Student: The target is a response regulatory domain-containing protein from Acidobacteriota. Its sequence is: MPPRKTSRSPRPLILVIDENEQNRVMLRFYLTKEYYDVVEALTSQEAFQKAMEMPPDLVMIDLNNPHLSGVLTAQRLRSIQGMSHVPIIAYAGPDSQACRDAVLASGCDAYVIKPVNPSVMMNVIKSQLHRRSTGVLPSSDVTQLIFAAK

The starting minibinder is: MPAKIILEERDPYPHKGNEYEILIAIVAREGEPLKAYFEVKRNGKKLASGERDTAREAFKSILAEIAKLQ

Modelled complex:
């Protein structure tokens, strides 16, 4: 039986996929204050490899970084065995109908508007992790979070 | 009315010694649901393209087209 690599108490593992160092520094600061473990990736290839080695409990993707193909990365991650249900939160900005449409079409579970408000981001993360721990559902909360990020 | 590209992403996709370029675009046409357009290229030459209802279906098509080329 392959252990989850979790002989220790499971802190949720968050994969942050973002080339922008300022975003990563800010996200790591707030995520570690909430006692999450953080793994960073700057590229989709790095994200894919890290997710295969240590599957995250949640993924955060910057959708409007020109060097990071967030939609393609999300689709690659979803194709990994056992990851079709891992919550994927997009963050992008500025808010527009085009941005909201792209998020909905990408298959991400939630959306947060840049600049990232830490309180909003942490609430979205907690909600998505709670959804994961209760099995599968609630799709209506995801829809509200996408629009509430305005 | 012409299609409007909402989002367009392209990446290198190396596979079994070949380097492909893959593309997904989310496309809006007024009064219609969003679609996902995809391309597979190699050495600048388009080998496959299509439209699907979702990015997930478009990405599956990218993978299937690359598998056929092997």
């Amino acid at each position: 039986m392959p252990p989850r690599k979790t002989s220790r108490s499971p802190r949720p593992l968050i994969l942050v996929i973002d080339e922008n160092e300022q975003n990563r520094v800010m996200l790591r600061f707030y995520l570690t204050k909430e006692y999450y473990d953080v793994v960073e990736a700057l590229t989709s290839q790095e994200a894919f490899q890290k997710a295969m080695e240590m599957p995250p409990d949640l993924v955060m993707i910057d959708l409007n970084n020109p060097h990071l193909s967030g939609v393609l990365t999300a689709q690659r991650l979803r194709s990994i065995q056992g990851m079709s249900h891992v919550p994927i939160i997009a963050y992008a900005g500025p808010d527009s109908q085009a941005c909201r449409d792209a998020v909905l079409a990408s298959g991400c579970d939630a959306y947060v508007i840049k600049p990232v408000n830490p309180s909003v981001m942490m609430n979205v993360i907690k909600s998505q992790l709670h959804r994961r721990s209760t099995g599968v559902l609630p799709s209506s909360d995801v829809t509200q979070l996408i629009f509430a990020a305005k | 009315m012409p299609a409007k590209i909402i989002l367009e992403e392209r990446d290198p996709y190396p596979h079994k010694g070949n380097e492909y370029e893959i593309l997904i675009a989310i496309v809006a046409r007024e009064g219609e649901p969003l679609k996902a357009y995809f391309e597979v290229k190699r050495n600048g030459k388009k080998l496959a393209s299509g439209e699907r209802d979702t990015a997930r279906e478009a990405f599956k098509s990218i993978l299937a087209e690359i598998a056929k080329l092997q």

Where is the site?

Tutor: It covers the target's helical stretches around G70 to S79 and A98 to S106, with nearby loop residues such as S69 and G107. Every structure and binding effect here is computed, not measured. Each round changes the parent, meaning the best design so far.

Student: If we try E to I at position 9, D to E at position 11 and F to L at position 59 in the binder, what should we anticipate?

Tutor: A large predicted decline, with no reliable pose. In the parent's first strand, E9 hydrogen-bonds to the backbone of target G70, V71 and L72, and D11 to target S69. On the binder's helix, F59 rests against target L72, Q75 and R76. Any of these replacements could be responsible.

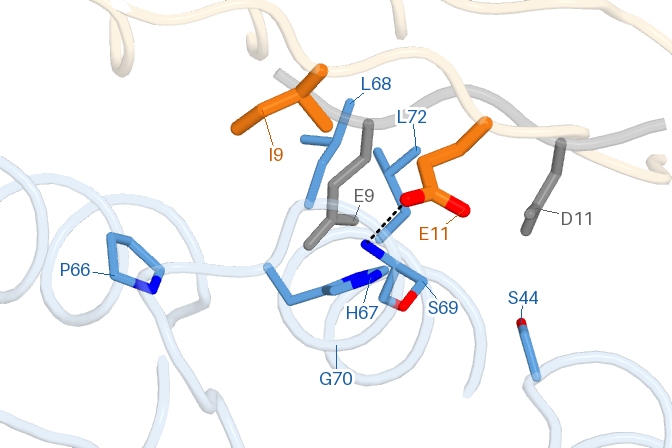
E to I at position 9 and D to E at position 11 near target S69, G70 and L72, with old side chains gray, new ones orange and target residues blue. The close-ups each come from a single predicted structure, whose polar contacts are dashed; the discussion ignores those that don't recur across predictions.

Student: If we make E to Y at position 9, A to G at position 55 and R to Q at position 56, do we lose affinity?

Tutor: Yes, predicted affinity falls sharply, and the pose becomes uncertain. The binder's helix residues A55 and R56 only graze the target, so suspicion falls on exchanging E9's carboxylate for a bulky ring, though this round cannot isolate it.

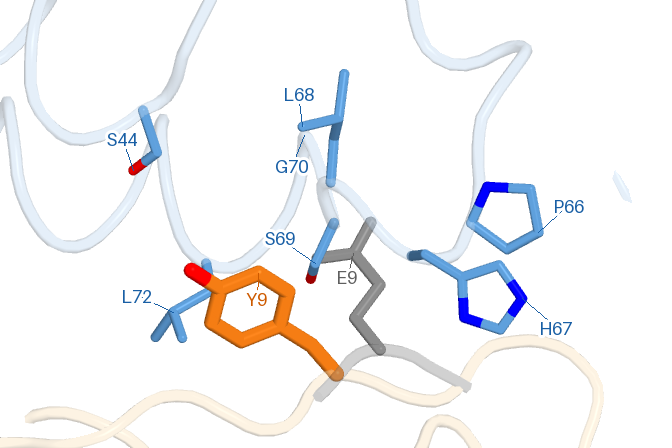
E to Y at position 9, near target S69, G70 and L72.

Student: What does E to L at position 9 alone do to the strength of the complex?

Tutor: It weakens the modelled complex greatly, leaving no dependable pose. Target G70 to L72 begin a helix, where backbone NH groups lack partners. E9 probably caps them, while leucine's side chain accepts no hydrogen bonds.

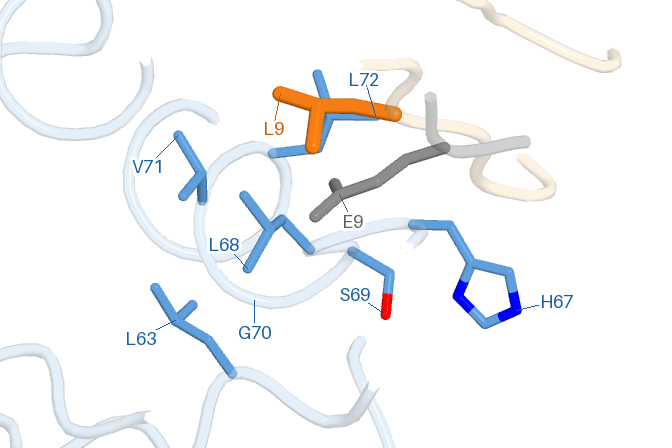
E to L at position 9, beside target G70, V71 and L72.

Student: What would you expect from E to M at position 9?

Tutor: A steep predicted decline, without a settled pose. Methionine resembles glutamate in length and flexibility, which suggests that filling the space cannot substitute for the charged, hydrogen-bonding tip.

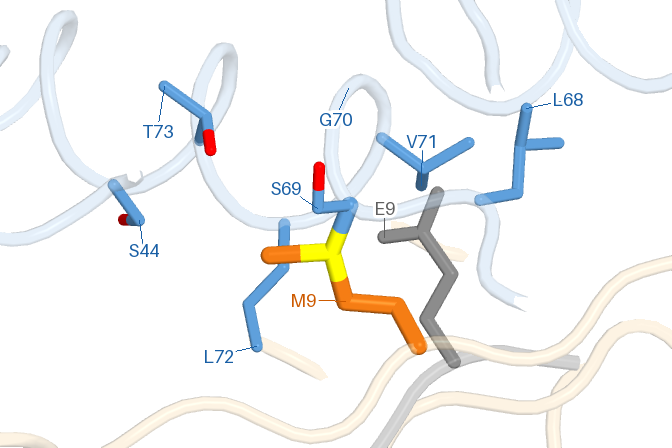
E to M at position 9, beside target S69 through L72.

Student: Do we lose affinity with I to V at position 6, I to R at position 24 and R to Q at position 56?

Tutor: Yes, heavily in the prediction, and no clear pose emerges. Binder I6 lies against target D101, and I24, on the second strand, against target L72. Arginine may suit that greasy contact poorly, but the three effects are entangled.

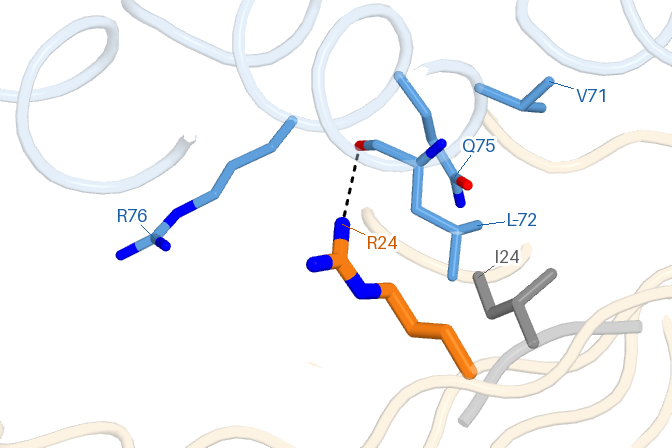
I to R at position 24, near target V71, L72, Q75 and R76.

Student: How do E to V at position 9, I to W at position 22 and F to E at position 59 affect the complex?

Tutor: It is predicted to be much weaker, with no trustworthy pose. All three original side chains touch target L72. Valine cannot cap the helix, tryptophan may crowd the site, and glutamate brings charge to a nonpolar contact.

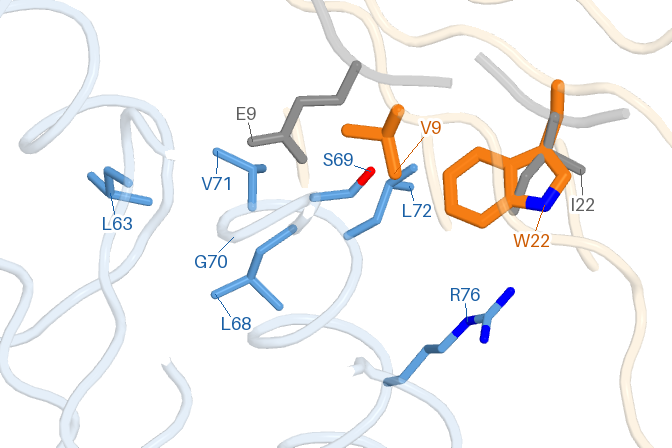
E to V at position 9 and I to W at position 22, overlaid on the parent's pose near target G70, V71, L72 and R76.

Student: What do you anticipate from R to V at position 10, Y to R at position 13 and L to F at position 34?

Tutor: A severe computed decline, with the placement unresolved. Binder R10 bonds to target S69 through its backbone, Y13 leans on target R76, and loop residue L34 has no steady contact. Arginine at 13 might repel R76, though nothing singles it out.

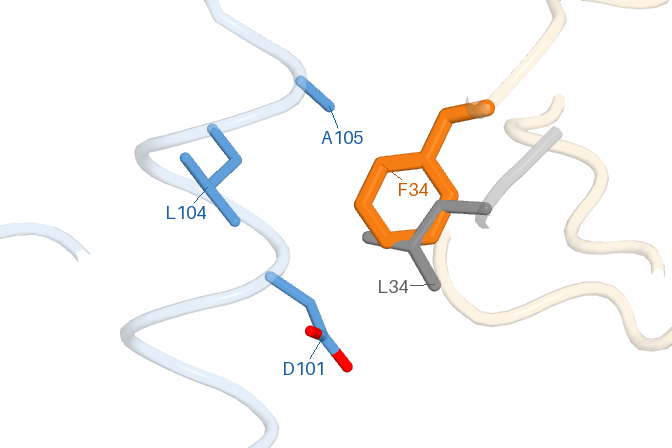
L to F at position 34, near target D101, L104 and A105.

Student: Does affinity drop with A to F at position 55, R to N at position 56 and F to L at position 59?

Tutor: Yes, the predicted drop is large, and no pose is convincing. Binder A55 brushes target V71, Q75 and A105, so a ring may not fit there. Leucine at 59 may also cover less of the target than phenylalanine does.

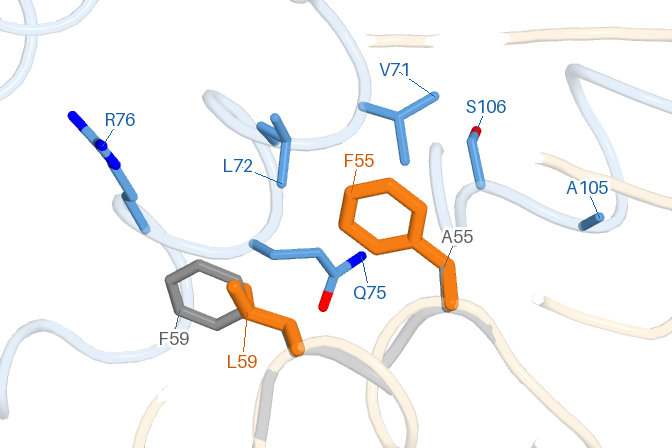
F to L at position 59 and A to F at position 55, overlaid on the parent's pose near target L72, Q75, R76 and A105.

Student: What do E to N at position 9, I to L at position 26 and L to D at position 34 do to its strength?

Tutor: They weaken it greatly in the model, which finds no firm pose. Asparagine can hydrogen-bond but is shorter than glutamate and uncharged. Reshaping binder I26, which contacts target A105, or putting an acid at 34 could also contribute.

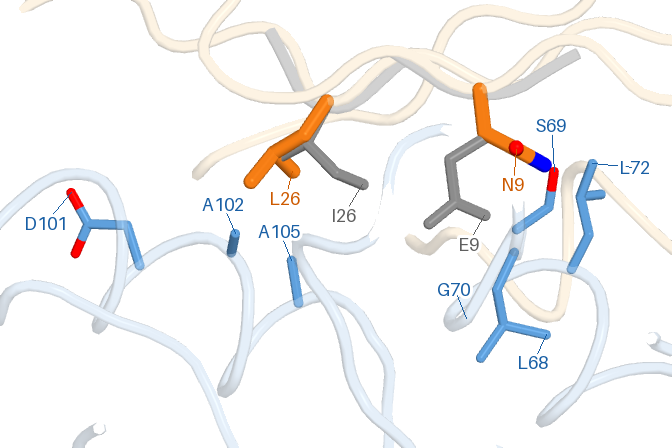
E to N at position 9 and I to L at position 26, overlaid on the parent's pose near target G70, L72 and A105.

Student: What should we expect from F to E at position 59 by itself?

Tutor: A large predicted decline, with no credible pose. Although target R76 offers an opposite charge, the ring's broad contact with L72, Q75 and R76 appears to matter more.

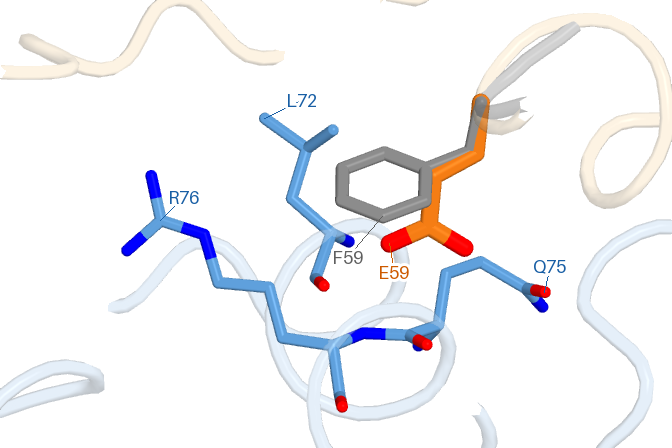
F to E at position 59, overlaid on the parent's pose beside target L72, Q75 and R76.

Student: If we make I to M at position 6, do we lose affinity?

Tutor: No, predicted affinity is about the same. The side chain trades target D101 for A98. Elsewhere, binder L34 meets target A105, A55 meets S106, and R56 bonds to the backbone of S84. These additions bring no clear gain, so the parent stays.

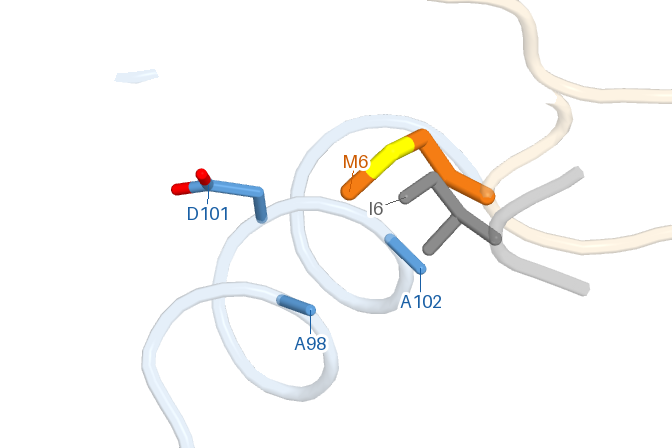
I to M at position 6, near target A98, D101 and A102.

Student: What does T to N at position 54 do to the complex?

Tutor: It strengthens the predicted complex and becomes the parent. The threonine, in the loop before the binder's helix, has no steady target contact. Asparagine only skims target A105, and binder R10 loses its backbone bond to S69, so the contacts do not explain the gain.

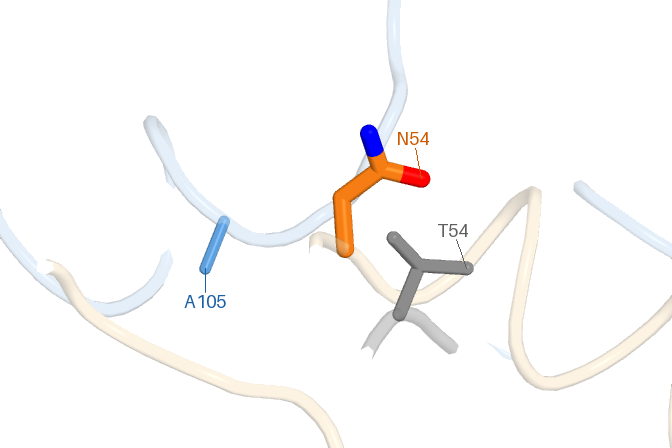
T to N at position 54, near target A105.

Student: On this parent, what would you anticipate from F to T at position 59?

Tutor: A steep predicted decline, with no reliable pose. Small, polar threonine probably cannot span target L72, Q75 and R76. As with glutamate, losing the large nonpolar surface seems costly.

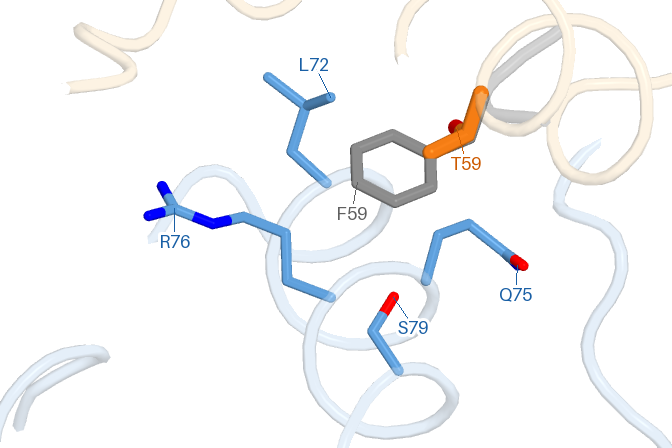
F to T at position 59, overlaid on the parent's pose beside target L72, Q75 and R76.

Student: Do M to P at position 1, I to L at position 6 and E to D at position 9 cost affinity?

Tutor: Yes, predicted affinity falls, though a pose survives. Aspartate keeps the backbone bonds to target G70, V71 and L72, consistent with a carboxylate cap. However, binder D11 loses its bond to S69, and position 6, which in this parent touches A98 and A102, keeps only A102. Position 1 stays off the interface. The blame cannot be divided.

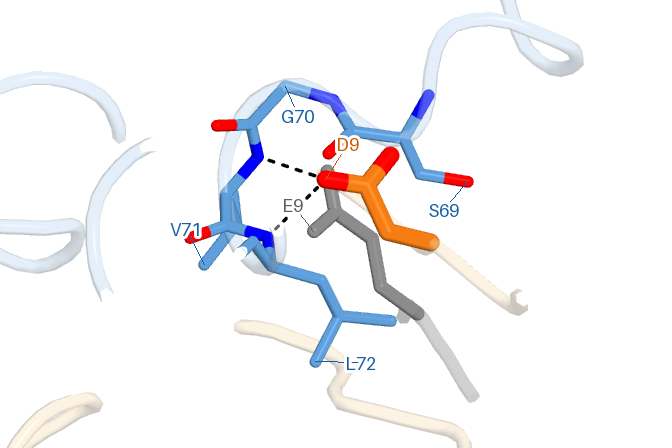
E to D at position 9, beside target S69 through L72.

Student: How do L to I at position 7, E to D at position 9 and D to E at position 11 change its strength?

Tutor: They weaken the modelled complex. Position 7 still touches target V71 and A102, D9 keeps the cap, and binder I24 gains V71. E11 retains this parent's salt bridge to target R76 but loses the S69 bond. Both aspartate variants at 9 lack that bond, hinting that acid length matters, though neither isolates it.

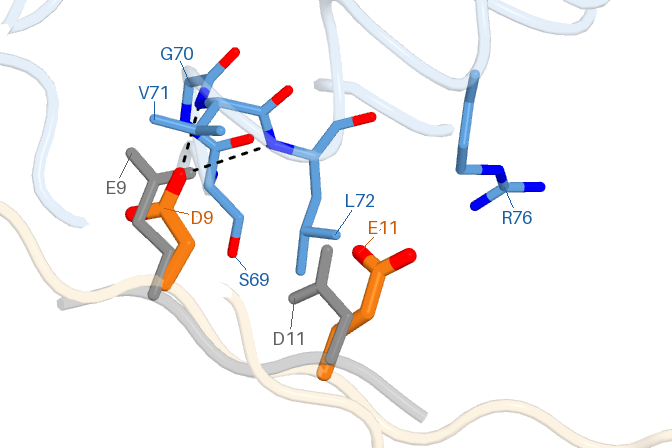
E to D at position 9 and D to E at position 11, near target S69 through L72 and R76.

Student: What do you expect from L to A at position 34, N to D at position 43 and A to G at position 55?

Tutor: A large predicted improvement, and all three are carried forward. In this parent, L34 touches target D101 and A105; alanine keeps only D101. Glycine at 55 gives up contact with S106 but retains a backbone hydrogen bond to A105. Binder N54 now settles against A105 and G107, while I24 gains V71 and L7 loses it. Loop position 43 makes no steady contact either way. Smaller side chains may allow a closer fit, but no single replacement can take the credit.

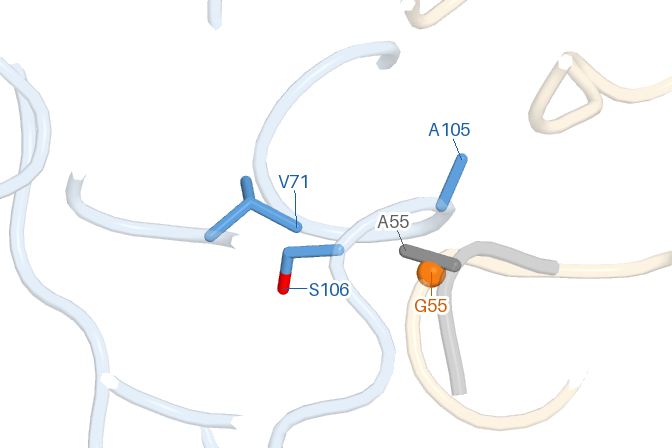
A to G at position 55, near target V71, A105 and S106.

Student: Which design is best overall?

Tutor: That one, with A34, D43, N54 and G55. It has a confident modelled interface and is predicted to bind far better than the start: MPAKIILEERDPYPHKGNEYEILIAIVAREGEPAKAYFEVKRDGKKLASGERDNGREAFKSILAEIAKLQ

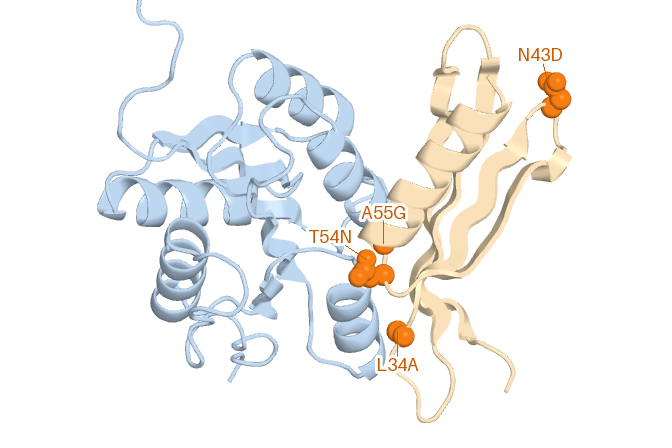
The whole final complex, with the target pale blue, the binder pale orange and side chains that differ from the start as orange spheres.

Student: So what does this target want from a binder?

Tutor: The predictions favor glutamate at binder position 9, capping target G70 to L72, and phenylalanine at 59, covering L72, Q75 and R76. Single replacements support both. With less direct evidence, they favor D11 linking S69 and R76, Y13 against R76, and nonpolar I22, I24 and I26 against V71, L72 and A105. Near A105, they favor N54 and, as part of a combined change, small residues at 34 and 55. Position 6 tolerates methionine. They argue against nonpolar residues at 9, small or acidic ones at 59 and, more tentatively, bulk at 55 or losing D11's bond to S69.